# Fitting a nanobody to a bacterial formyltransferase family protein

The surface this nanobody covers on its target, a bacterial formyltransferase family protein, consists of a short helix, the neighbouring strands and adjoining loops. It mixes charged and hydrophobic side chains. All structures and binding outcomes here come from computation, not from experiment.

Target sequence: MNTADPSRAIGASVLFAGLSDCPLIPWLREEGARVVQTEQRISKSDVVEGRFDFLVSYRYRHIVRREVLEEFPSRAVNLHASLLPWNRGADSNFWSFVDGTPKGVTLHYMDEGLDTGDIIAQRELHFDSERETLSSSYGKLQRTLMELFKENWHAVRRGTASRRRQPSGGSYHRTVDRRRLDYLLTQGWDTPVSVLEAYGVDRRN

Starting nanobody: DVQLQASGGGSVQAGGSLRLSCVASQNIFGFYNLGWYRQVPGSQRERVALILFGEKIYAGSVEGRFTISRDNAKNSIYLQMNNLKPEDSAVYYCRAGKDDSYWGQGTQVTVSS

Backbone model:
């Protein structure tokens, strides 16, 4: 993939780790890629036998093991709905409002850590908290993340994408951390984000 | 300890069809990658067809002519081979694999011009 071989870039074979309804799947196919989608745990034998050139991960629920990542040098990327290093892990949108962090989306290379790999590209977003719910803000993050991926895919495919070390610090949460605050979700995902912000301000004070 | 039994090979003239079957000793669905491979003497086994994460993947030389399928109730996978060519002649092996690989004993397919 680090070569200038156009035949390798054209007709790339992509393993998409994530949900089957992601609009990037048909988009990648329109761009000439052969795409296989899974939510299952991925093994080394899966990637060797399937002869995949790239791993693209979005909302994938399993850790990708080192032996799998080694099959994709500079060719395994993850889409994350936060401005990394803020809000690694679960429920990033929820925590961005509770903790009052910068908000945005990140495309990054995968490493063995959870949302810790080198950054390819980012885009910061700003929300009017008086007009947003968790679902509406997440929808905007998702659309921006899809755009960011599309803008960078050909550079990733050709091995010319930007790469910078992810800064240290930021924040991290597990699913269990959000579950302790489920009582704030009085309208589920339609809960106004201002509720979460108010809780966060009160907790910090 | 999955045991696989392949059958359905035989001789056929070019342009003909065969259907290979592979019966497993236990439930092979939902966990294993299921496939058909072939080998001519002196060569390595080559992947012909594979079901991986529910998707069907074919070697370019057989795409459009061969179809892999499965029947969960019968613990079986199949390879429907249409428009056979002499270069399709080989021993065909079924496989169930993930980290471990289990292979059938093979079934000979011979396509005469």
């Amino acid at each position: 993939m680090n070569t200038a071989d156009p035949s390798r870039a054209i007709g790339a074979s992509v393993l998409f780790a994530g949900l089957s309804d992601c609009p990037l799947i048909p988009w990648l196919r329109e761009e000439g890629a052969r795409v296989v989608q899974t939510e299952q745990r991925i093994s080394k034998s899966d990637v060797v036998e399937g002869r995949f050139d790239f791993l693209v991960s979005y909302r994938y629920r399993h850790i990708v093991r080192r032996e799998v990542l080694e099959e994709f040098p500079s060719r395994a990327v993850n889409l994350h709905a936060s401005l990394l290093p803020w809000n690694r892990g679960a429920d990033s949108n929820f925590w961005s409002f509770v903790d009052g962090t910068p908000k945005g989306v990140t495309l990054h290379y995968m490493d063995e850590g959870l949302d810790t790999g080198d950054i390819i590209a980012q885009r910061e977003l700003h929300f009017d908290s008086e007009r947003e719910t968790l679902s509406s803000s997440y929808g905007k993050l998702q659309r921006t993340l899809m755009e960011l991926f599309k803008e960078n895919w050909h550079a990733v495919r050709r091995g010319t994408a930007s790469r910078r070390r992810q800064p240290s610090g930021g924040s991290y949460h597990r699913t269990v951390d959000r579950r302790r605050l489920d009582y704030l979700l009085t309208q589920g995902w339609d809960t106004p984000v201002s509720v979460l912000e108010a809780y966060g301000v009160d907790r910090r004070n | 300890d999955v045991q696989l039994q392949a059958s359905g090979g035989g001789s056929v003239q070019a342009g003909g069809s065969l259907r290979l079957s592979c019966v497993a000793s236990q439930n092979i669905f939902g966990f294993y990658n299921l496939g058909w491979y072939r080998q001519v003497p002196g060569s390595q086994r080559e992947r012909v067809a594979l079901i991986l994460f529910g998707e069907k993947i074919y070697a370019g030389s057989v795409e459009g002519r061969f179809t892999i399928s499965r029947d969960n109730a019968k613990n079986s996978i199949y390879l429907q081979m249409n428009n056979l060519k002499p270069e399709d002649s080989a021993v065909y092996y079924c496989r169930a694999g993930k980290d471990d690989s289990y292979w059938g004993q093979g079934t000979q397919v011979t396509v005469s011009s």

At the start, the binder's CDR2 loop lies against the strands and helix, while CDR1, CDR3 and framework residues make polar contacts with the helix's Asp46 and Glu49. Each round mutates the working design, the best nanobody so far.

## Round 1: Phe53 to Leu and Ile57 to Asn

Changing Phe53 to Leu and Ile57 to Asn in CDR2 is predicted to diminish binding greatly. Phe53 rests against target Leu15, Val36, Thr38, Gln40, Ile42 and Asp46, and Ile57 against target Arg34 and Val36. The variant cannot be placed reliably. Both mutations remove hydrophobic surface, so either could be responsible.

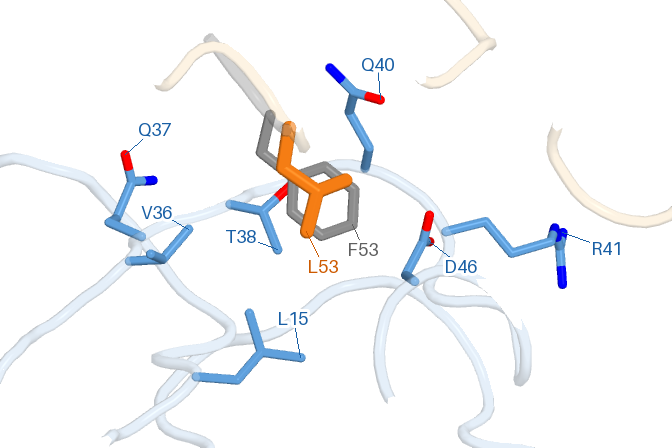
Phe53 to Leu, with the old side chain gray, the new one orange, and target residues including Leu15, Val36 and Thr38 blue. In every panel, a dashed line is a polar contact in that particular model; the text follows the consensus of the predictions, so the two can differ.

## Round 2: Leu50 to Arg

With Leu50 to Arg in CDR2, the nanobody is predicted to bind far worse. Leucine lies against target Glu49, and no dependable pose emerges with arginine. Although its charge complements glutamate, it may be too long for the space.

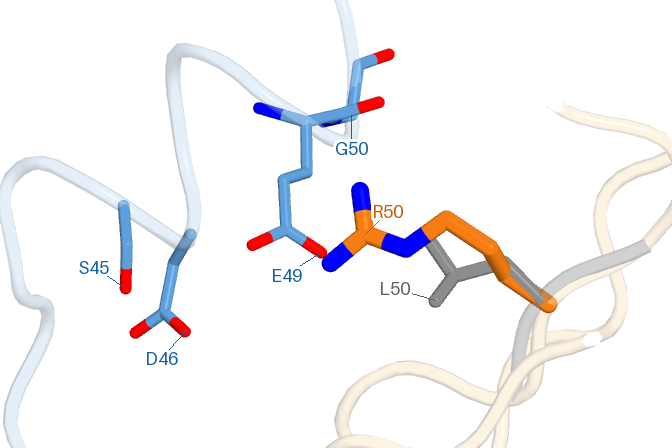
Leu50 to Arg, laid onto the earlier design's pose, with target Asp46 and Glu49.

## Round 3: Phe53 to Asn

Phe53 to Asn alone is predicted to diminish binding sharply. The binder's placement becomes uncertain, probably because a small polar amide cannot replace a ring covering target Leu15, Val36 and Ile42.

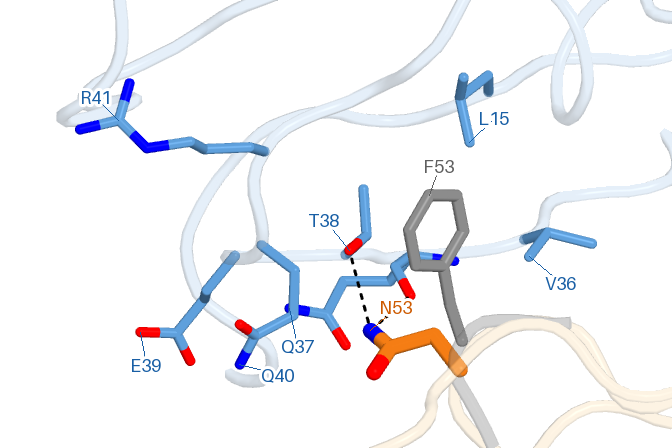
Phe53 to Asn, with target Leu15, Val36, Thr38 and Gln40.

## Round 4: Leu52 to Val

The CDR2 variant Leu52 to Val is predicted to bind worse. Leucine touches target Asp46 and Phe52, whereas valine yields no trustworthy pose. One carbon shorter, it may not reach them.

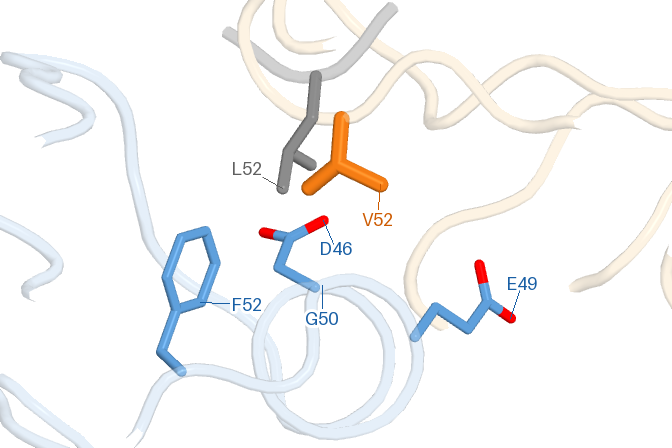
Leu52 to Val, with target Asp46 and Phe52.

## Round 5: Leu52 to Ile

Leu52 to Ile is predicted to boost binding and enters the working design. Isoleucine touches the same target residues, Asp46 and Phe52, so the contacts do not explain the gain. Its different branching may fit more snugly at the same volume.

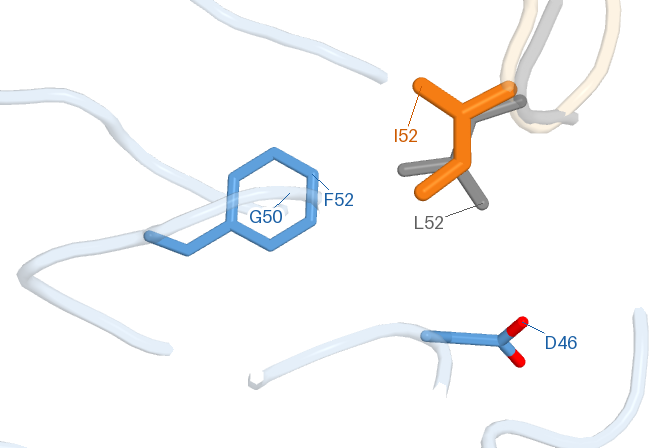
Leu52 to Ile, with target Asp46, Gly50 and Phe52.

## Round 6: Lys98 to Asp

In CDR3, Lys98 to Asp is predicted to diminish binding. The backbone hydrogen bond to target Ser45 survives, but the packing and salt bridge with target Asp46 disappear. Putting an acid near that aspartate plausibly outweighs gains elsewhere, including a salt bridge from binder Asp99 to target Arg65.

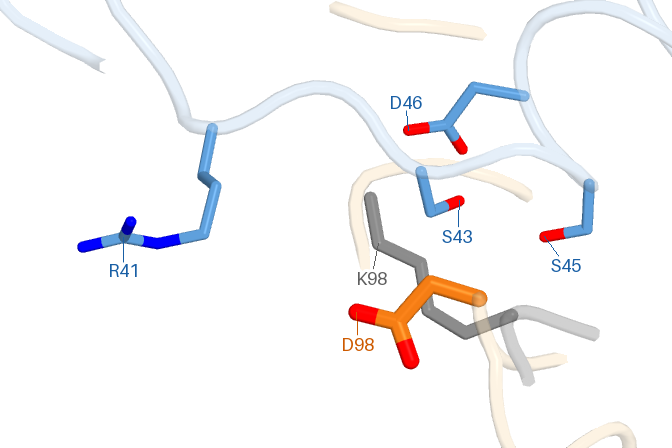
Lys98 to Asp, with target Ser45 and Asp46.

## Round 7: Gly97 to Leu

With Gly97 to Leu in CDR3, the design is predicted to bind worse. Glycine only grazes target Glu49, while leucine rests against both it and Ser45. However, binder Arg95 stops packing against Glu49, and binder Arg47 loses a hydrogen bond to the target's Gly50 backbone. Here the added bulk may cost its neighbours more than it contributes.

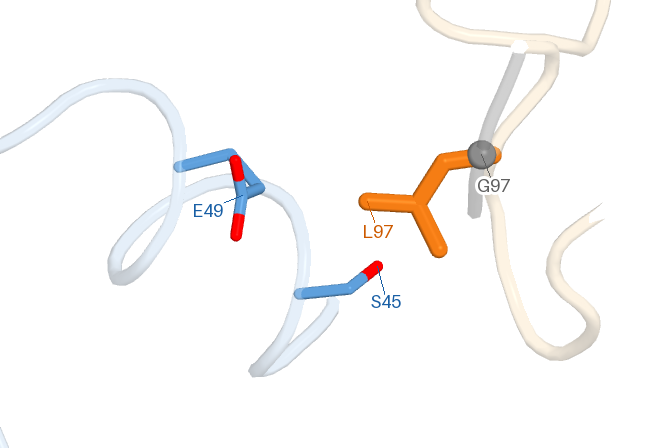
Gly97 to Leu, with target Ser45 and Glu49.

## Round 8: Phe31 to Ile and Asp100 to Pro

Together, Phe31 to Ile in CDR1 and Asp100 to Pro in CDR3 are predicted to boost binding, and both are kept. Neither position touches the target consistently, before or after. Binder Tyr32 gains contact with target Gln40, while binder Arg47 loses its bond to target Gly50 and binder Arg95 its salt bridge with target Glu49. These changes do not readily explain the gain; either mutation might act through loop shape.

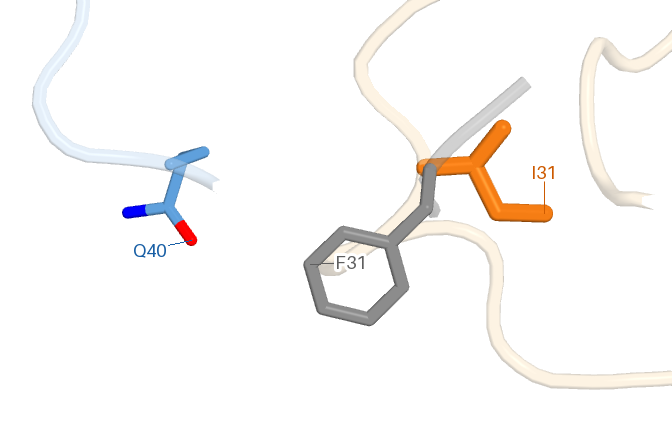
Phe31 to Ile, with target Gln40.

## Round 9: Ile52 to Phe

Ile52 to Phe is predicted to diminish binding severely. Isoleucine sits against target Asp46 and Phe52, but the variant has no convincing placement. Taken with the valine result, this suggests a space sized for a medium side chain.

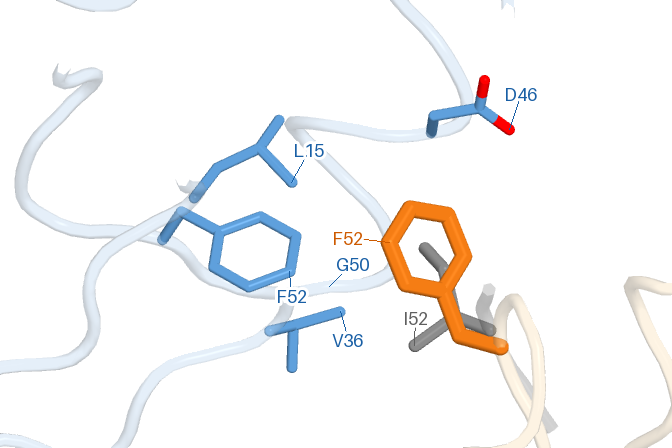
Ile52 to Phe, with target Leu15, Asp46 and Phe52.

## Round 10: Tyr32 to Phe

Tyr32 to Phe in CDR1 is predicted to leave binding about the same, and the working design keeps tyrosine. Either ring lies against target Gln40, suggesting that the hydroxyl adds little.

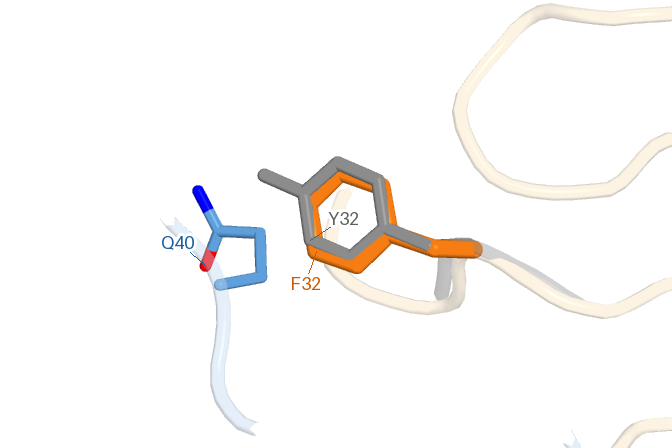
Tyr32 to Phe, with target Gln40.

## Round 11: Tyr32 to Trp and Ile52 to Val

A variant combining Tyr32 to Trp with Ile52 to Val is predicted to bind much worse. Tyr32 meets target Gln40 and Ile52 meets target Asp46 and Phe52, but the new pose is too uncertain to compare. Valine is already suspect from round 4, though tryptophan's bulk may contribute.

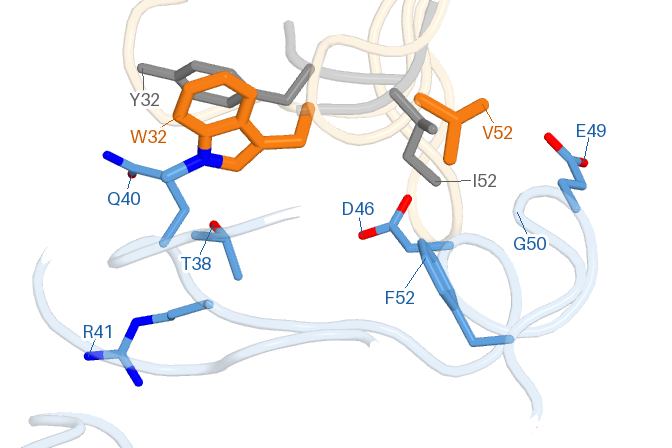
Ile52 to Val and Tyr32 to Trp, with target Gln40, Asp46 and Phe52.

## Round 12: Tyr32 to Leu and Arg95 to Asn

Pairing Tyr32 to Leu with Arg95 to Asn in CDR3 is predicted to diminish binding greatly. The ring against target Gln40 and the positive side chain against target Glu49 both go, and no reliable pose remains. Their effects cannot be separated.

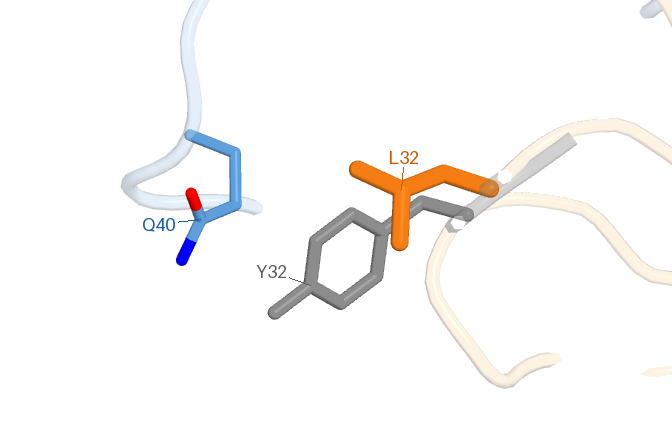
Tyr32 to Leu, with target Gln40.

## Round 13: Phe53 to Asn and Asp99 to Asn

With Phe53 to Asn and Asp99 to Asn, the nanobody is predicted to bind far worse, and its placement is unresolved. Asp99 in CDR3 only brushes target Ser43 and Ser45. Losing Phe53's broad packing is probably enough, given round 3.

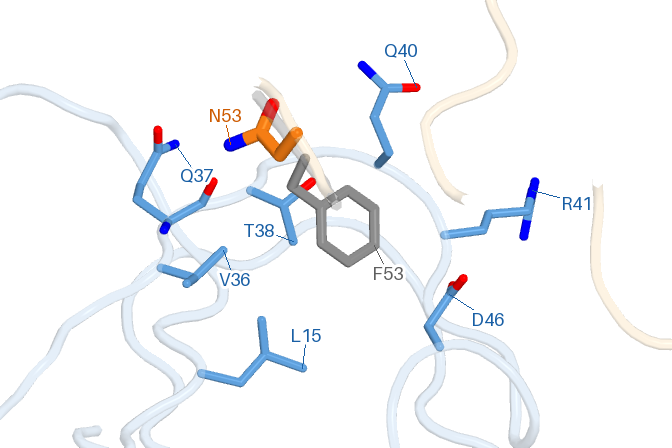
Phe53 to Asn, laid onto the earlier design's pose, with target Leu15, Val36 and Thr38.

## Round 14: Gly97 to Leu

Gly97 to Leu, now alongside Ile31 and Pro100, is predicted to boost binding and is carried forward. Where glycine has no lasting contact, leucine again meets target Ser45 and Glu49. This time binder Arg47 gains a salt bridge with target Glu49, binder Arg95 hydrogen-bonds to target Ser45, and binder Phe53 regains target Ile42. Some packing against target Gln40, Asp46 and Arg51 is lost. The contrast with round 7 suggests that the round 8 mutations help the interface accommodate leucine.

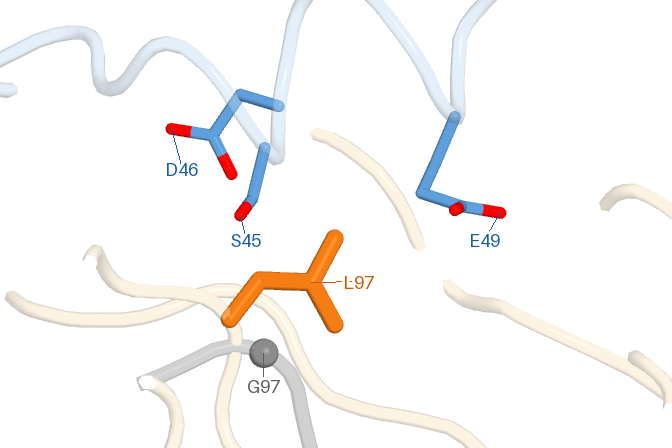
Gly97 to Leu, with target Ser45, Asp46 and Glu49.

## Round 15: Leu97 to Phe and Lys98 to Asn

Leu97 to Phe with Lys98 to Asn is predicted to diminish binding. The ring adds contact with target Asp46, and binder position 98 trades its backbone bond to target Ser45 for a hydrogen bond to Ser43. Despite extra packing elsewhere, binder Arg47 and Arg95 lose the polar links gained in round 14, which may account for the decline.

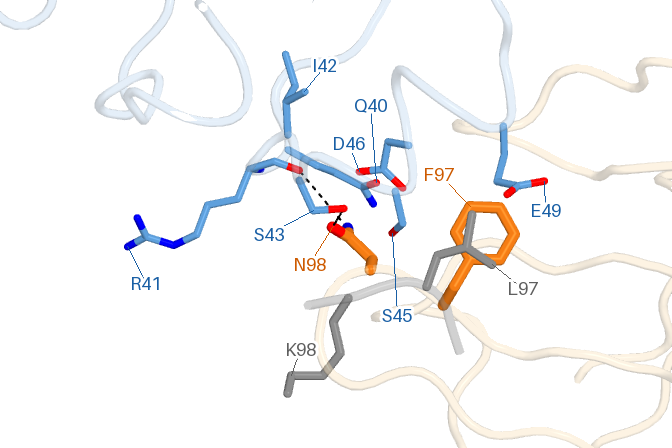
Leu97 to Phe and Lys98 to Asn, with target Ser43, Ser45, Asp46 and Glu49.

## Round 16: Arg95 to Ala and Asp99 to Arg

After Arg95 to Ala and Asp99 to Arg, the design is predicted to bind far worse. Alanine gives up Arg95's hydrogen bond to target Ser45 and salt bridge with Glu49. Asp99 hydrogen-bonds to the target backbone at Lys44 and Ser45, whereas arginine merely skims target Glu67, and the binder shifts. Both mutations remove anchors on the helix, so both may matter.

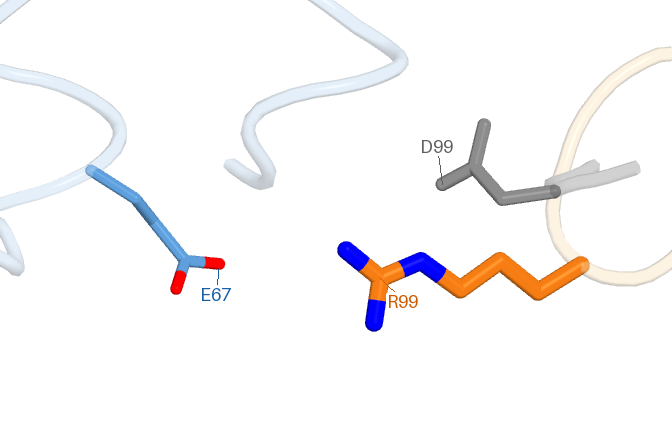
Asp99 to Arg, with the old binder laid onto the new pose and target Glu67 drawn.

## Phe31 to Ile, Leu52 to Ile, Gly97 to Leu and Asp100 to Pro together

The best design overall comes from round 14 and carries these four mutations. It is predicted to bind far better than the starting nanobody, with moderate confidence in the modelled interface.

Final nanobody: DVQLQASGGGSVQAGGSLRLSCVASQNIFGIYNLGWYRQVPGSQRERVALIIFGEKIYAGSVEGRFTISRDNAKNSIYLQMNNLKPEDSAVYYCRALKDPSYWGQGTQVTVSS

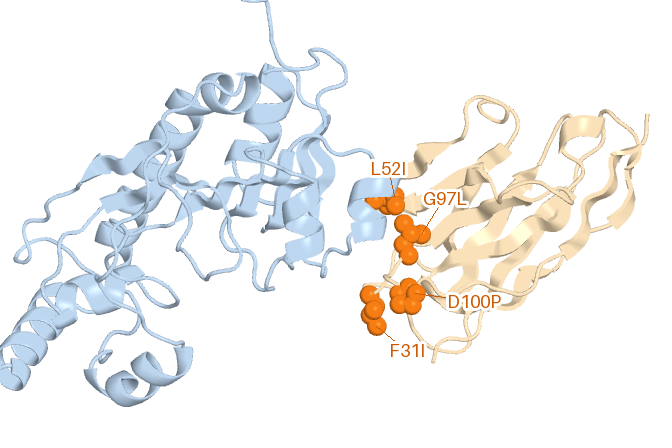
The final complex, with the target pale blue, the binder pale orange and side chains that differ from the start as orange spheres.

## What this target wants from a binder

In CDR2, the predictions favor Phe53 spread over the target's Leu15, Val36 and Ile42 patch, isoleucine at binder position 52 against target Phe52, and Leu50 against target Glu49.

Along the target helix, they favor a polar network. Binder Arg47 and Arg95 pair with target Glu49, binder Tyr37 and Asn33 hydrogen-bond to target Glu49 and Asp46 respectively, and binder Lys98 and Asp99 hold target Ser45. Binder Leu97 adds packing, but helps only in the design carrying Ile31 and Pro100, so a rejected mutation can merit another try after other changes.

The predictions argue against a small polar residue at binder position 53, a smaller or aromatic one at 52, arginine at 50 and an acid at 98. They also disfavor combinations that remove binder Arg95 or trade the polar network for more packing.